Scientist: The target is a plant FACT complex subunit SSRP1/POB3 N-terminal PH domain-containing protein, possibly just one domain of it.

Target sequence: MLCLVAMEIRGRKNPGQLKIFSGGILWKKQGGGKAVEVDKADIVGVTWMKVPKTNQLGVQIKDGLYYKFIGFRDQDVTSLTNYFQNTCGLTPAEKQLSVSGRNWGEVDLSGQ

Starting minibinder: SNDYFKSDEEREEYYKKALRMIKKIKKFVKRNESKLSKKEIERIYDLIDMIEEGKLSKLEIDAAFNEILNILKKVQ

Co-folded model of the target and the binder:
Amino acid sequence: MLCLVAMEIRGRKNPGQLKIFSGGILWKKQGGGKAVEVDKADIVGVTWMKVPKTNQLGVQIKDGLYYKFIGFRDQDVTSLTNYFQNTCGLTPAEKQLSVSGRNWGEVDLSGQ
Amino acid sequence: SNDYFKSDEEREEYYKKALRMIKKIKKFVKRNESKLSKKEIERIYDLIDMIEEGKLSKLEIDAAFNEILNILKKVQ
Repeated sequence: MLCLVAMEIRGRKNPGQLKIFSGGILWKKQGGGKAVEVDKADIVGVTWMKVPKTNQLGVQIKDGLYYKFIGFRDQDVTSLTNYFQNTCGLTPAEKQLSVSGRNWGEVDLSGQ
Repeated sequence: SNDYFKSDEEREEYYKKALRMIKKIKKFVKRNESKLSKKEIERIYDLIDMIEEGKLSKLEIDAAFNEILNILKKVQ
């Protein structure tokens, strides 16, 4: 399964591709130059946040790293939730838009 | 979290963040105005005006953005 999604790096949106497979996930930056591969055994938490037009995915790693992916369609959420549950043994949490007000700056509004 | 600013520097940084988000909201609203009612658009800009006036507390800024984003949730 392949998703055309951006990864947020230092507050900037980096378009790319996310691939899922039996061993984990791989994101590649559009145009090359950066790739992020995550072994499924290293993933300790997954979070969805629904924003206008799209969904955001947060991936928590056991060493403290955190990856944020932007631009998922609702159908991608269903497919990836099944992957995380069935392959990684993780049930994604749902994070609501800005409950305390500090989260409003995390919302991506650039989606198509 | 605290409902007031601990320093002028914190206030300035919070308002800088708020103004950057307002720019994104205005752009989103323009792209999607056919999917929003006139009353919804009017409310969004009223809330933006309150933030831009620069007299809101930290919690009031948060509440204004939460209301704006709740309105925008329905846009597909």

Colleague: All structures and effects here are computed, not measured, with each outcome drawn from comparing predicted interfaces.

Scientist: What does L69K do to the binder?

Colleague: It is predicted to destabilize the complex. Leu69, in the binder's third helix, rests against the target's Trp104 and Val107. With lysine the model finds no reliable binding position, plausibly because a charge suits that nonpolar surface poorly. The starting design remains the parent.

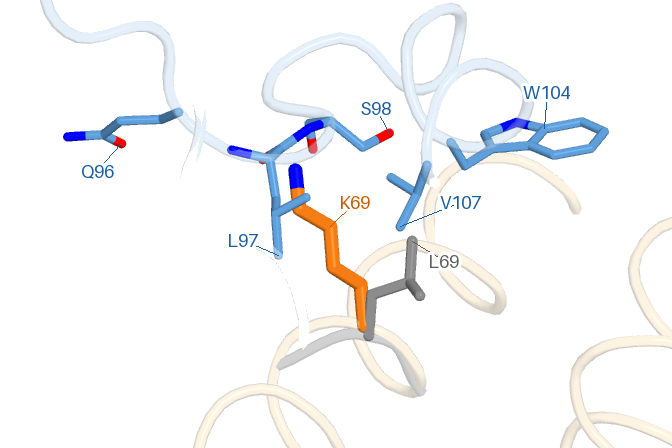
L69K near the target's Trp104 and Val107, with the old side chain gray, the new one orange and target residues blue. Dashes in these pictures mark polar contacts in a single prediction; the text counts only contacts that most of the models share.

Scientist: And E12D, in the first helix?

Colleague: Predicted affinity rises sharply, making this the new parent. Neither glutamate nor aspartate touches the target consistently. However, the binder shifts, and its Tyr4 now lies against the target's Glu8 and Lys13 and hydrogen-bonds to Gln56. Those contacts may account for the gain, but they don't explain why a shorter side chain moves the binder.

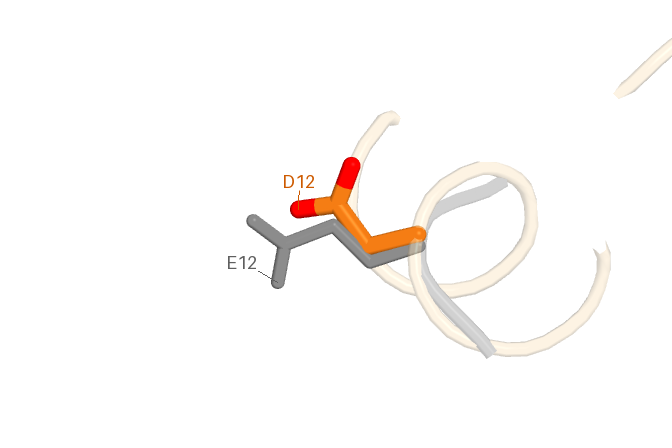
E12D, with no target residue close enough to draw.

Scientist: What about A63L, in the third helix?

Colleague: It comes out far behind the parent in the prediction. Ala63 sits against the target's Leu97, and with leucine there is no dependable pose. I infer that this spot fits a methyl group but has little room for more.

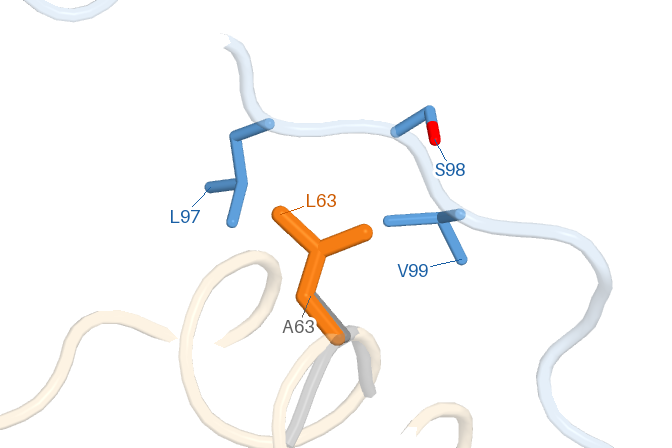
A63L beside the target's Leu97, Ser98 and Val99.

Scientist: Suppose we combine E60Y and Q76I.

Colleague: The pair is much less likely to bind, by the model. The binder's Glu60 forms a salt bridge with the target's Lys68, despite the like charge of Glu8 nearby, while the terminal Gln76 only grazes Asp108 and Leu109. The variant has no clear placement. Tyrosine cannot make that salt bridge, though either mutation could be responsible.

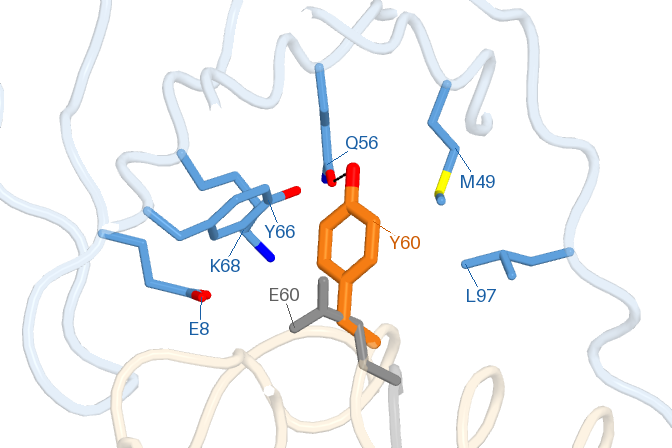
E60Y among the target's Glu8, Gln56, Tyr66 and Lys68.

Scientist: How do S7A and N66Q fare together?

Colleague: Predicted affinity falls steeply. The binder's Ser7 just brushes the target's Arg12, but Asn66 hydrogen-bonds to Ser100 and the backbone of the Ser100–Gly101 loop. No convincing pose remains. Glutamine's extra carbon might push the amide out of register, although that effect isn't separated from S7A.

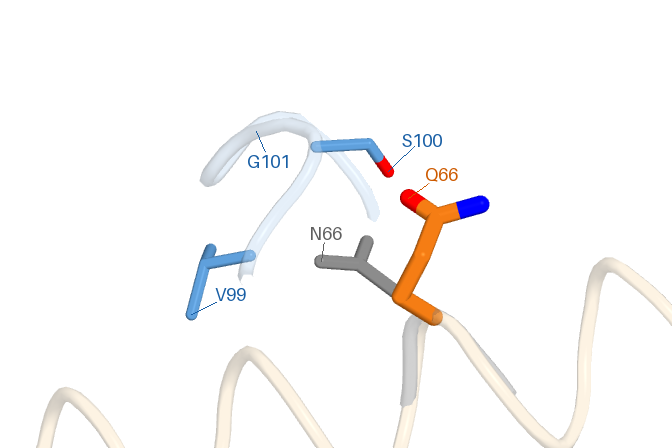
N66Q next to the target's Val99, Ser100 and Gly101.

Scientist: Take S7N with Q76R.

Colleague: This step is predicted to stabilize the complex, and it becomes the parent. Asn7 skims the target's Arg12 much as serine does. Arg76, however, settles against Val107 and Leu109, probably using the nonpolar stretch of its long side chain. The binder's Tyr14 and Lys58 also gain contact with the target's Arg102, Tyr14 with a hydrogen bond. The two mutations share the credit.

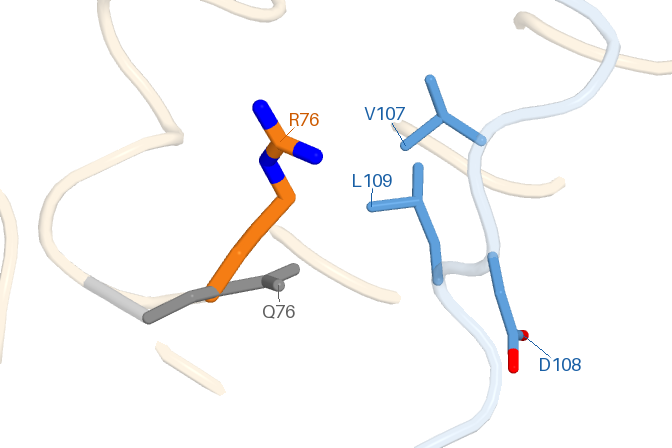
Q76R by the target's Val107, Asp108 and Leu109.

Scientist: What happens with D8Q, R11E and R31L, all in the first helix?

Colleague: They are predicted to destabilize the complex severely. In the parent, Asp8 forms a salt bridge with the target's Arg12, Arg11 leans on Arg10, and Arg31 hydrogen-bonds to the backbone of Leu109 and Gly111. The variant cannot be placed reliably. Glu11 might seem a better partner for Arg10, but any benefit could be swamped by removing the other two polar links.

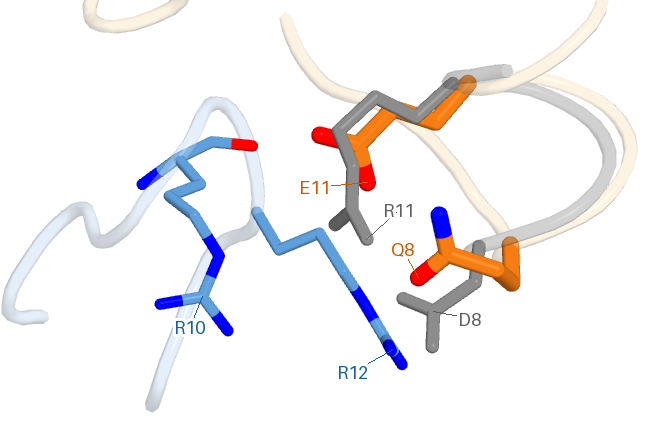
R11E and D8Q near the target's Arg10 and Arg12.

Scientist: And F5M plus F28A?

Colleague: In the prediction, that falls far behind. Phe5, in the binder's opening loop, covers the target's Gly11 and shares a backbone hydrogen bond with it. Phe28, in the first helix, lies against Leu109. Without the two rings the pose is uncertain, perhaps because flexible methionine and small alanine cover those surfaces less well.

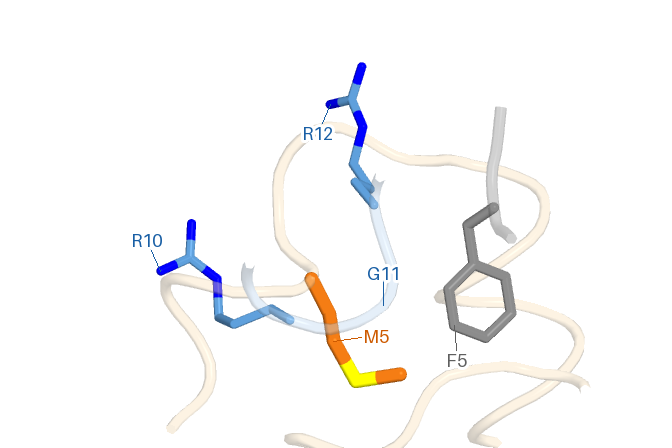
F5M alongside the target's Arg10, Gly11 and Arg12.

Scientist: How about R11P, R31K and F65Y?

Colleague: Binding becomes much less likely in the model, which settles on no pose. Proline could distort the binder's helix where Arg11 meets the target's Arg10. Lysine lacks the broad hydrogen-bonding head that Arg31 offers the Leu109 and Gly111 backbone, and tyrosine adds a hydroxyl where Phe65 meets Trp104. Any of these could contribute.

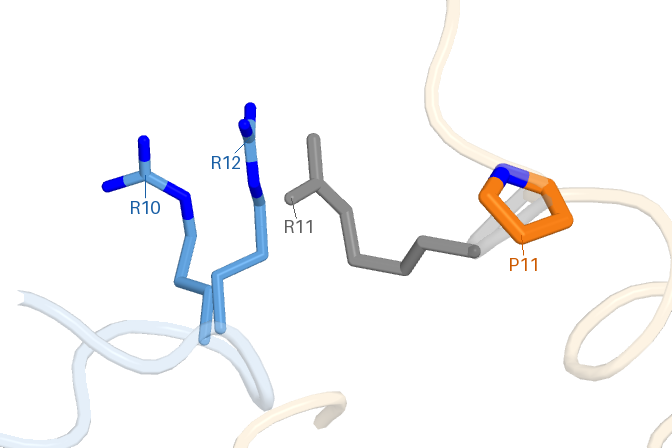
R11P near the target's Arg10 and Arg12.

Scientist: What do F28R and K55Y give?

Colleague: A large drop in predicted affinity, with no trustworthy pose. The binder's Lys55, in a loop, bonds to the target's Lys68 through its backbone, which tyrosine could in principle still do. I suspect more the swap of Phe28 for a charged residue against the target's Leu109, but this step doesn't isolate it.

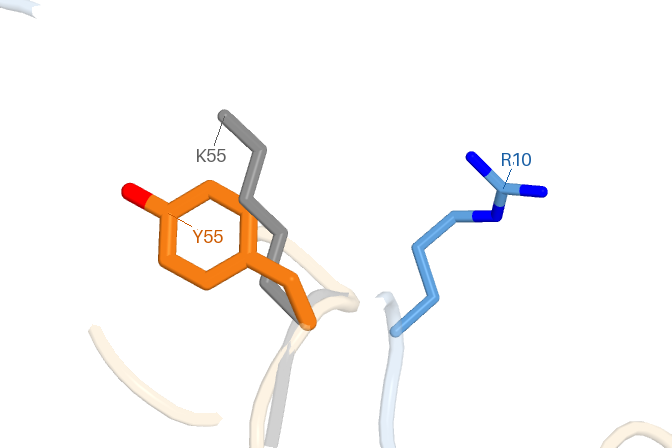
K55Y near the target's Arg10.

Scientist: Consider Y4Q, A18R and R76V.

Colleague: Together they come out far behind in the prediction, and the binder's position is unresolved. Its Tyr4 spans the target's Glu8, Gly11, Lys13 and Ile70 while hydrogen-bonding to Gln56, and glutamine has no ring to cover that area. Arginine at 18 adds bulk and charge where alanine just reaches Trp104. Valine may be too short to replace Arg76 against Val107 and Leu109.

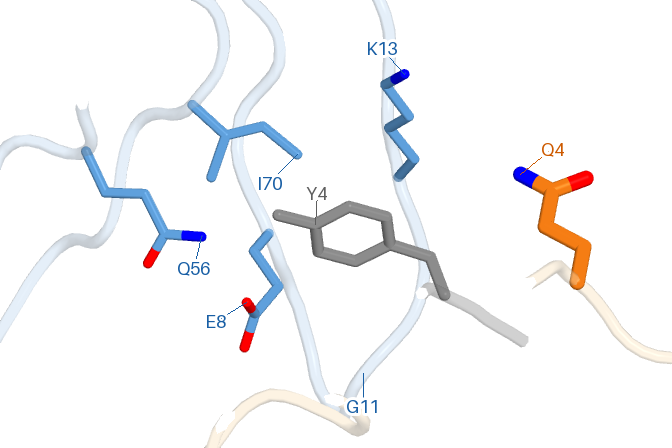
Y4Q amid the target's Glu8, Gly11, Lys13, Gln56 and Ile70.

Scientist: What about K35S, K58Q and A63I?

Colleague: The model makes this variant far less likely to bind and gives it no firm pose. The binder's Lys35 has no lasting target contact, while Lys58 lies along the target's Arg102 despite their matching charges. Isoleucine at 63 may crowd the target's Leu97, consistent with A63L, though the other mutations could matter too.

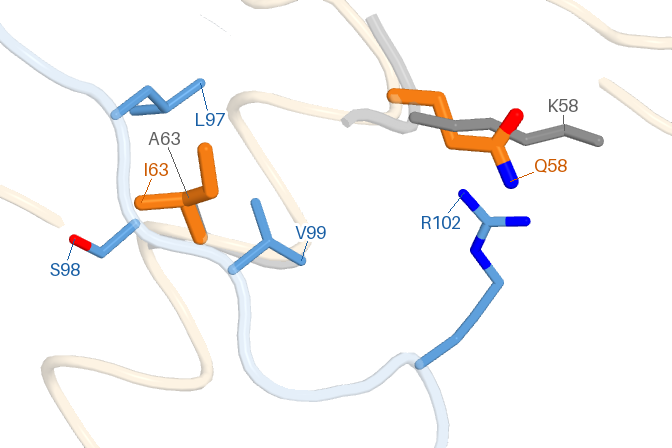
K58Q and A63I near the target's Leu97, Val99 and Arg102.

Scientist: And K55Q, D62W and A63S?

Colleague: Predicted affinity falls a long way. The binder's Asp62 makes a salt bridge with the target's Arg102 and a hydrogen bond with Trp104. Tryptophan gives up both, instead covering Ser100, Gly101, Arg102 and Trp104 and bonding to the Arg102 backbone. Gln55 trades the target's Lys68 for Arg10 and Gly11, and Ser63 still touches Leu97. The binder's Asn2 and Tyr14 lose Arg102, with Tyr14 now bonding to Trp104. Broader coverage seems not to repay the disrupted network around Arg102.

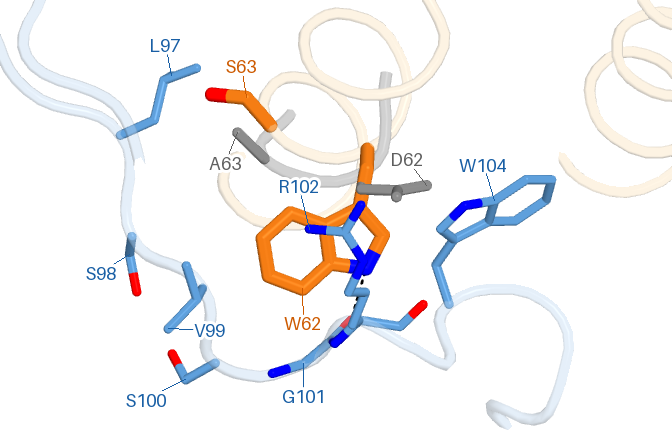
D62W and A63S along the target's Leu97 to Arg102 stretch and Trp104.

Scientist: How does D8L do with F28Y?

Colleague: The combination is predicted to destabilize the complex greatly, leaving no credible pose. Leucine cannot keep Asp8's salt bridge to the target's Arg12. Tyrosine preserves the ring of Phe28 but adds a polar group near the target's Leu109. I can't divide the loss between them.

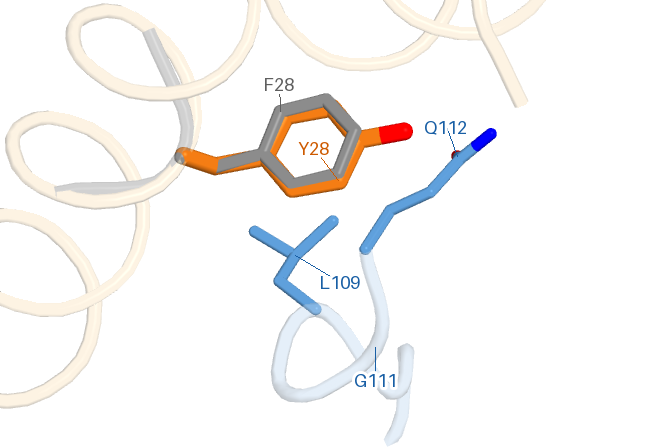
F28Y near the target's Leu109, Gly111 and Gln112.

Scientist: Try F5L, K6Q and L69P.

Colleague: That trails the parent badly in the prediction, with no settled position on the target. The binder's Phe5 and Lys6 hold the target's Gly11 and Arg12 through backbone hydrogen bonds, which needn't vanish with new side chains, although Phe5's ring does go. Proline probably bends the third helix and removes Leu69's nonpolar cover over Trp104 and Val107.

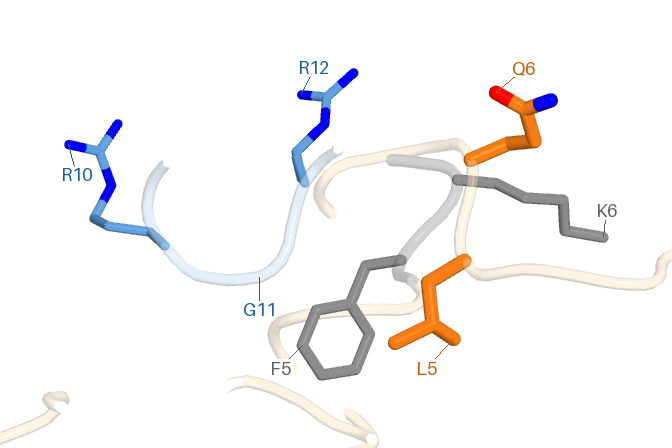
F5L and K6Q beside the target's Arg10, Gly11 and Arg12.

Scientist: What does I61L do alone?

Colleague: It lowers predicted affinity sharply. Both isomers touch the target's Trp104 from the third helix, yet the binder's Lys6 loses its backbone bond to Arg12, and Tyr14 loses Arg102. Isoleucine's branching may help position those parts of the binder, since the local contact doesn't explain the loss.

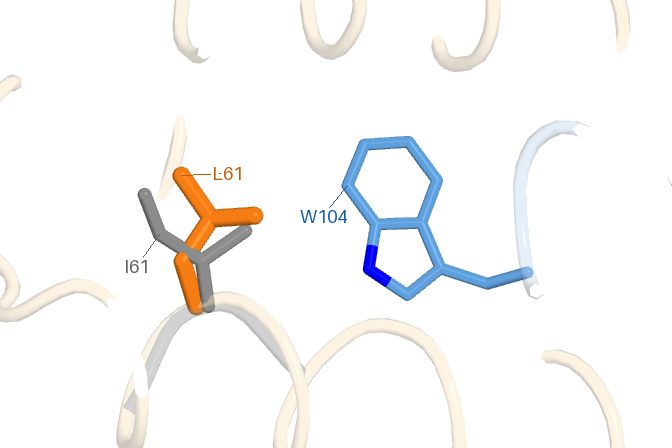
I61L against the target's Trp104.

Scientist: And K24Y, in the first helix?

Colleague: It is less likely to bind, by the model. Tyrosine, like lysine, makes only glancing contact with the target's Leu109, so the ring adds little. Meanwhile the binder's Tyr14 and Lys58 let go of Arg102, which suggests an indirect cost.

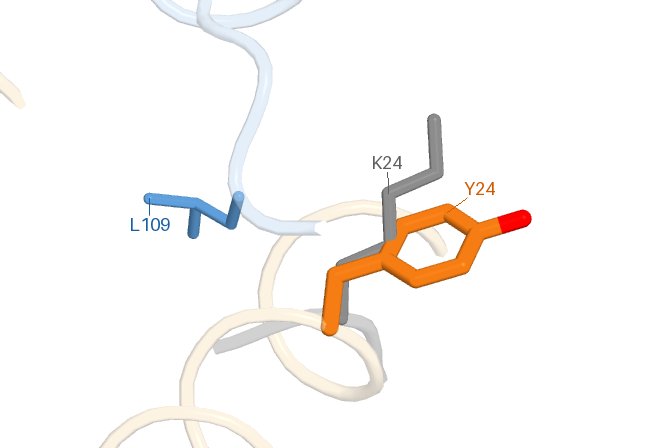
K24Y near the target's Leu109.

Scientist: What comes of E13K, K55Q and V75Y?

Colleague: They come out ahead in the prediction, and all three pass into the new parent. Binder positions 13 and 75 have no persistent target contact before or after, and Gln55 keeps the backbone bond to the target's Lys68. The binder's Ser57 gains a backbone hydrogen bond to Glu8, but the contacts don't reveal which mutation helps. K55Q is evidently acceptable in this company.

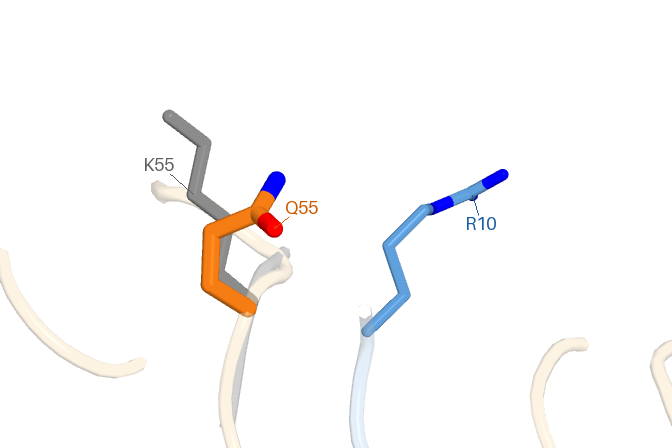
K55Q near the target's Arg10.

Scientist: And F5L with K58A?

Colleague: Predicted affinity drops heavily, so the parent stays. Leu5 loses Phe5's hold on the target's Gly11, and Ala58 leaves Arg102, only grazing Leu97 and Val99. The binder shifts: its Arg11 meets Lys50 and Val51 and its Tyr14 meets Val99, while Tyr4 leaves Glu8 and Lys13 and Asn2 leaves Arg102. The new contacts apparently cannot replace the opening loop's grip.

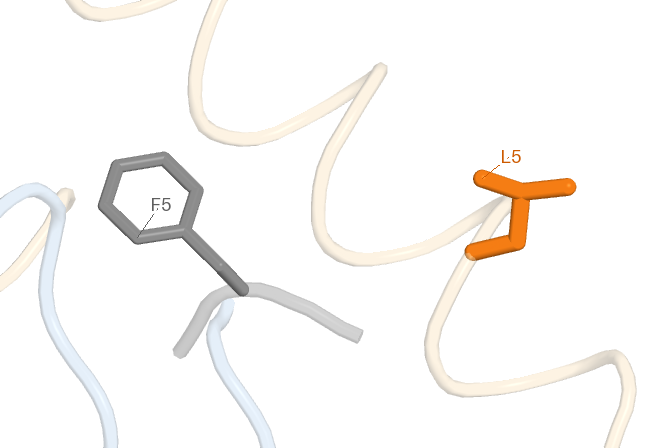
F5L, with no target residue near enough to show.

Scientist: Which design is best overall?

Colleague: The one carrying S7N, E12D, E13K, K55Q, V75Y and Q76R. It comes out far ahead of the start, with a confidently predicted interface.

Final sequence: SNDYFKNDEERDKYYKKALRMIKKIKKFVKRNESKLSKKEIERIYDLIDMIEEGQLSKLEIDAAFNEILNILKKYR

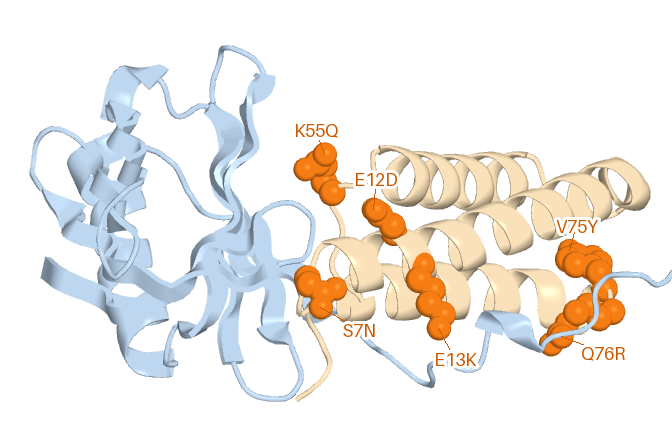
The final complex, with the target pale blue, the binder pale orange and side chains that differ from the start as orange spheres.

Scientist: So what does this target want from a binder?

Colleague: The predictions favor a nonpolar face over the target's Trp104, Val107 and Leu109, built from the binder's Met21, Phe28, Ile61, Phe65 and Leu69, with Arg76 at its edge. They favor a small alanine at 63 against Leu97, and Asp62 and Tyr14 arranged around Arg102 and Trp104.

They also favor an opening loop lying along the target's Glu8 to Lys13, with aromatic rings at binder positions 4 and 5, followed by Asp8 pairing with Arg12. Glu60 supplies an acid for the target's Lys68, while Asn66 and Arg31 donate hydrogen bonds to its loop backbone. Support for many of these comes only from contacts and combined mutations.

Single mutations argue against lysine at 69, leucine at 63 or 61, and tyrosine at 24. Positions outside the interface deserve attention too, as the predicted gain with Asp12 shows. Above all, the predictions favor keeping the opening loop and the network around the target's Arg102 in place, even when a mutation offers new contacts elsewhere.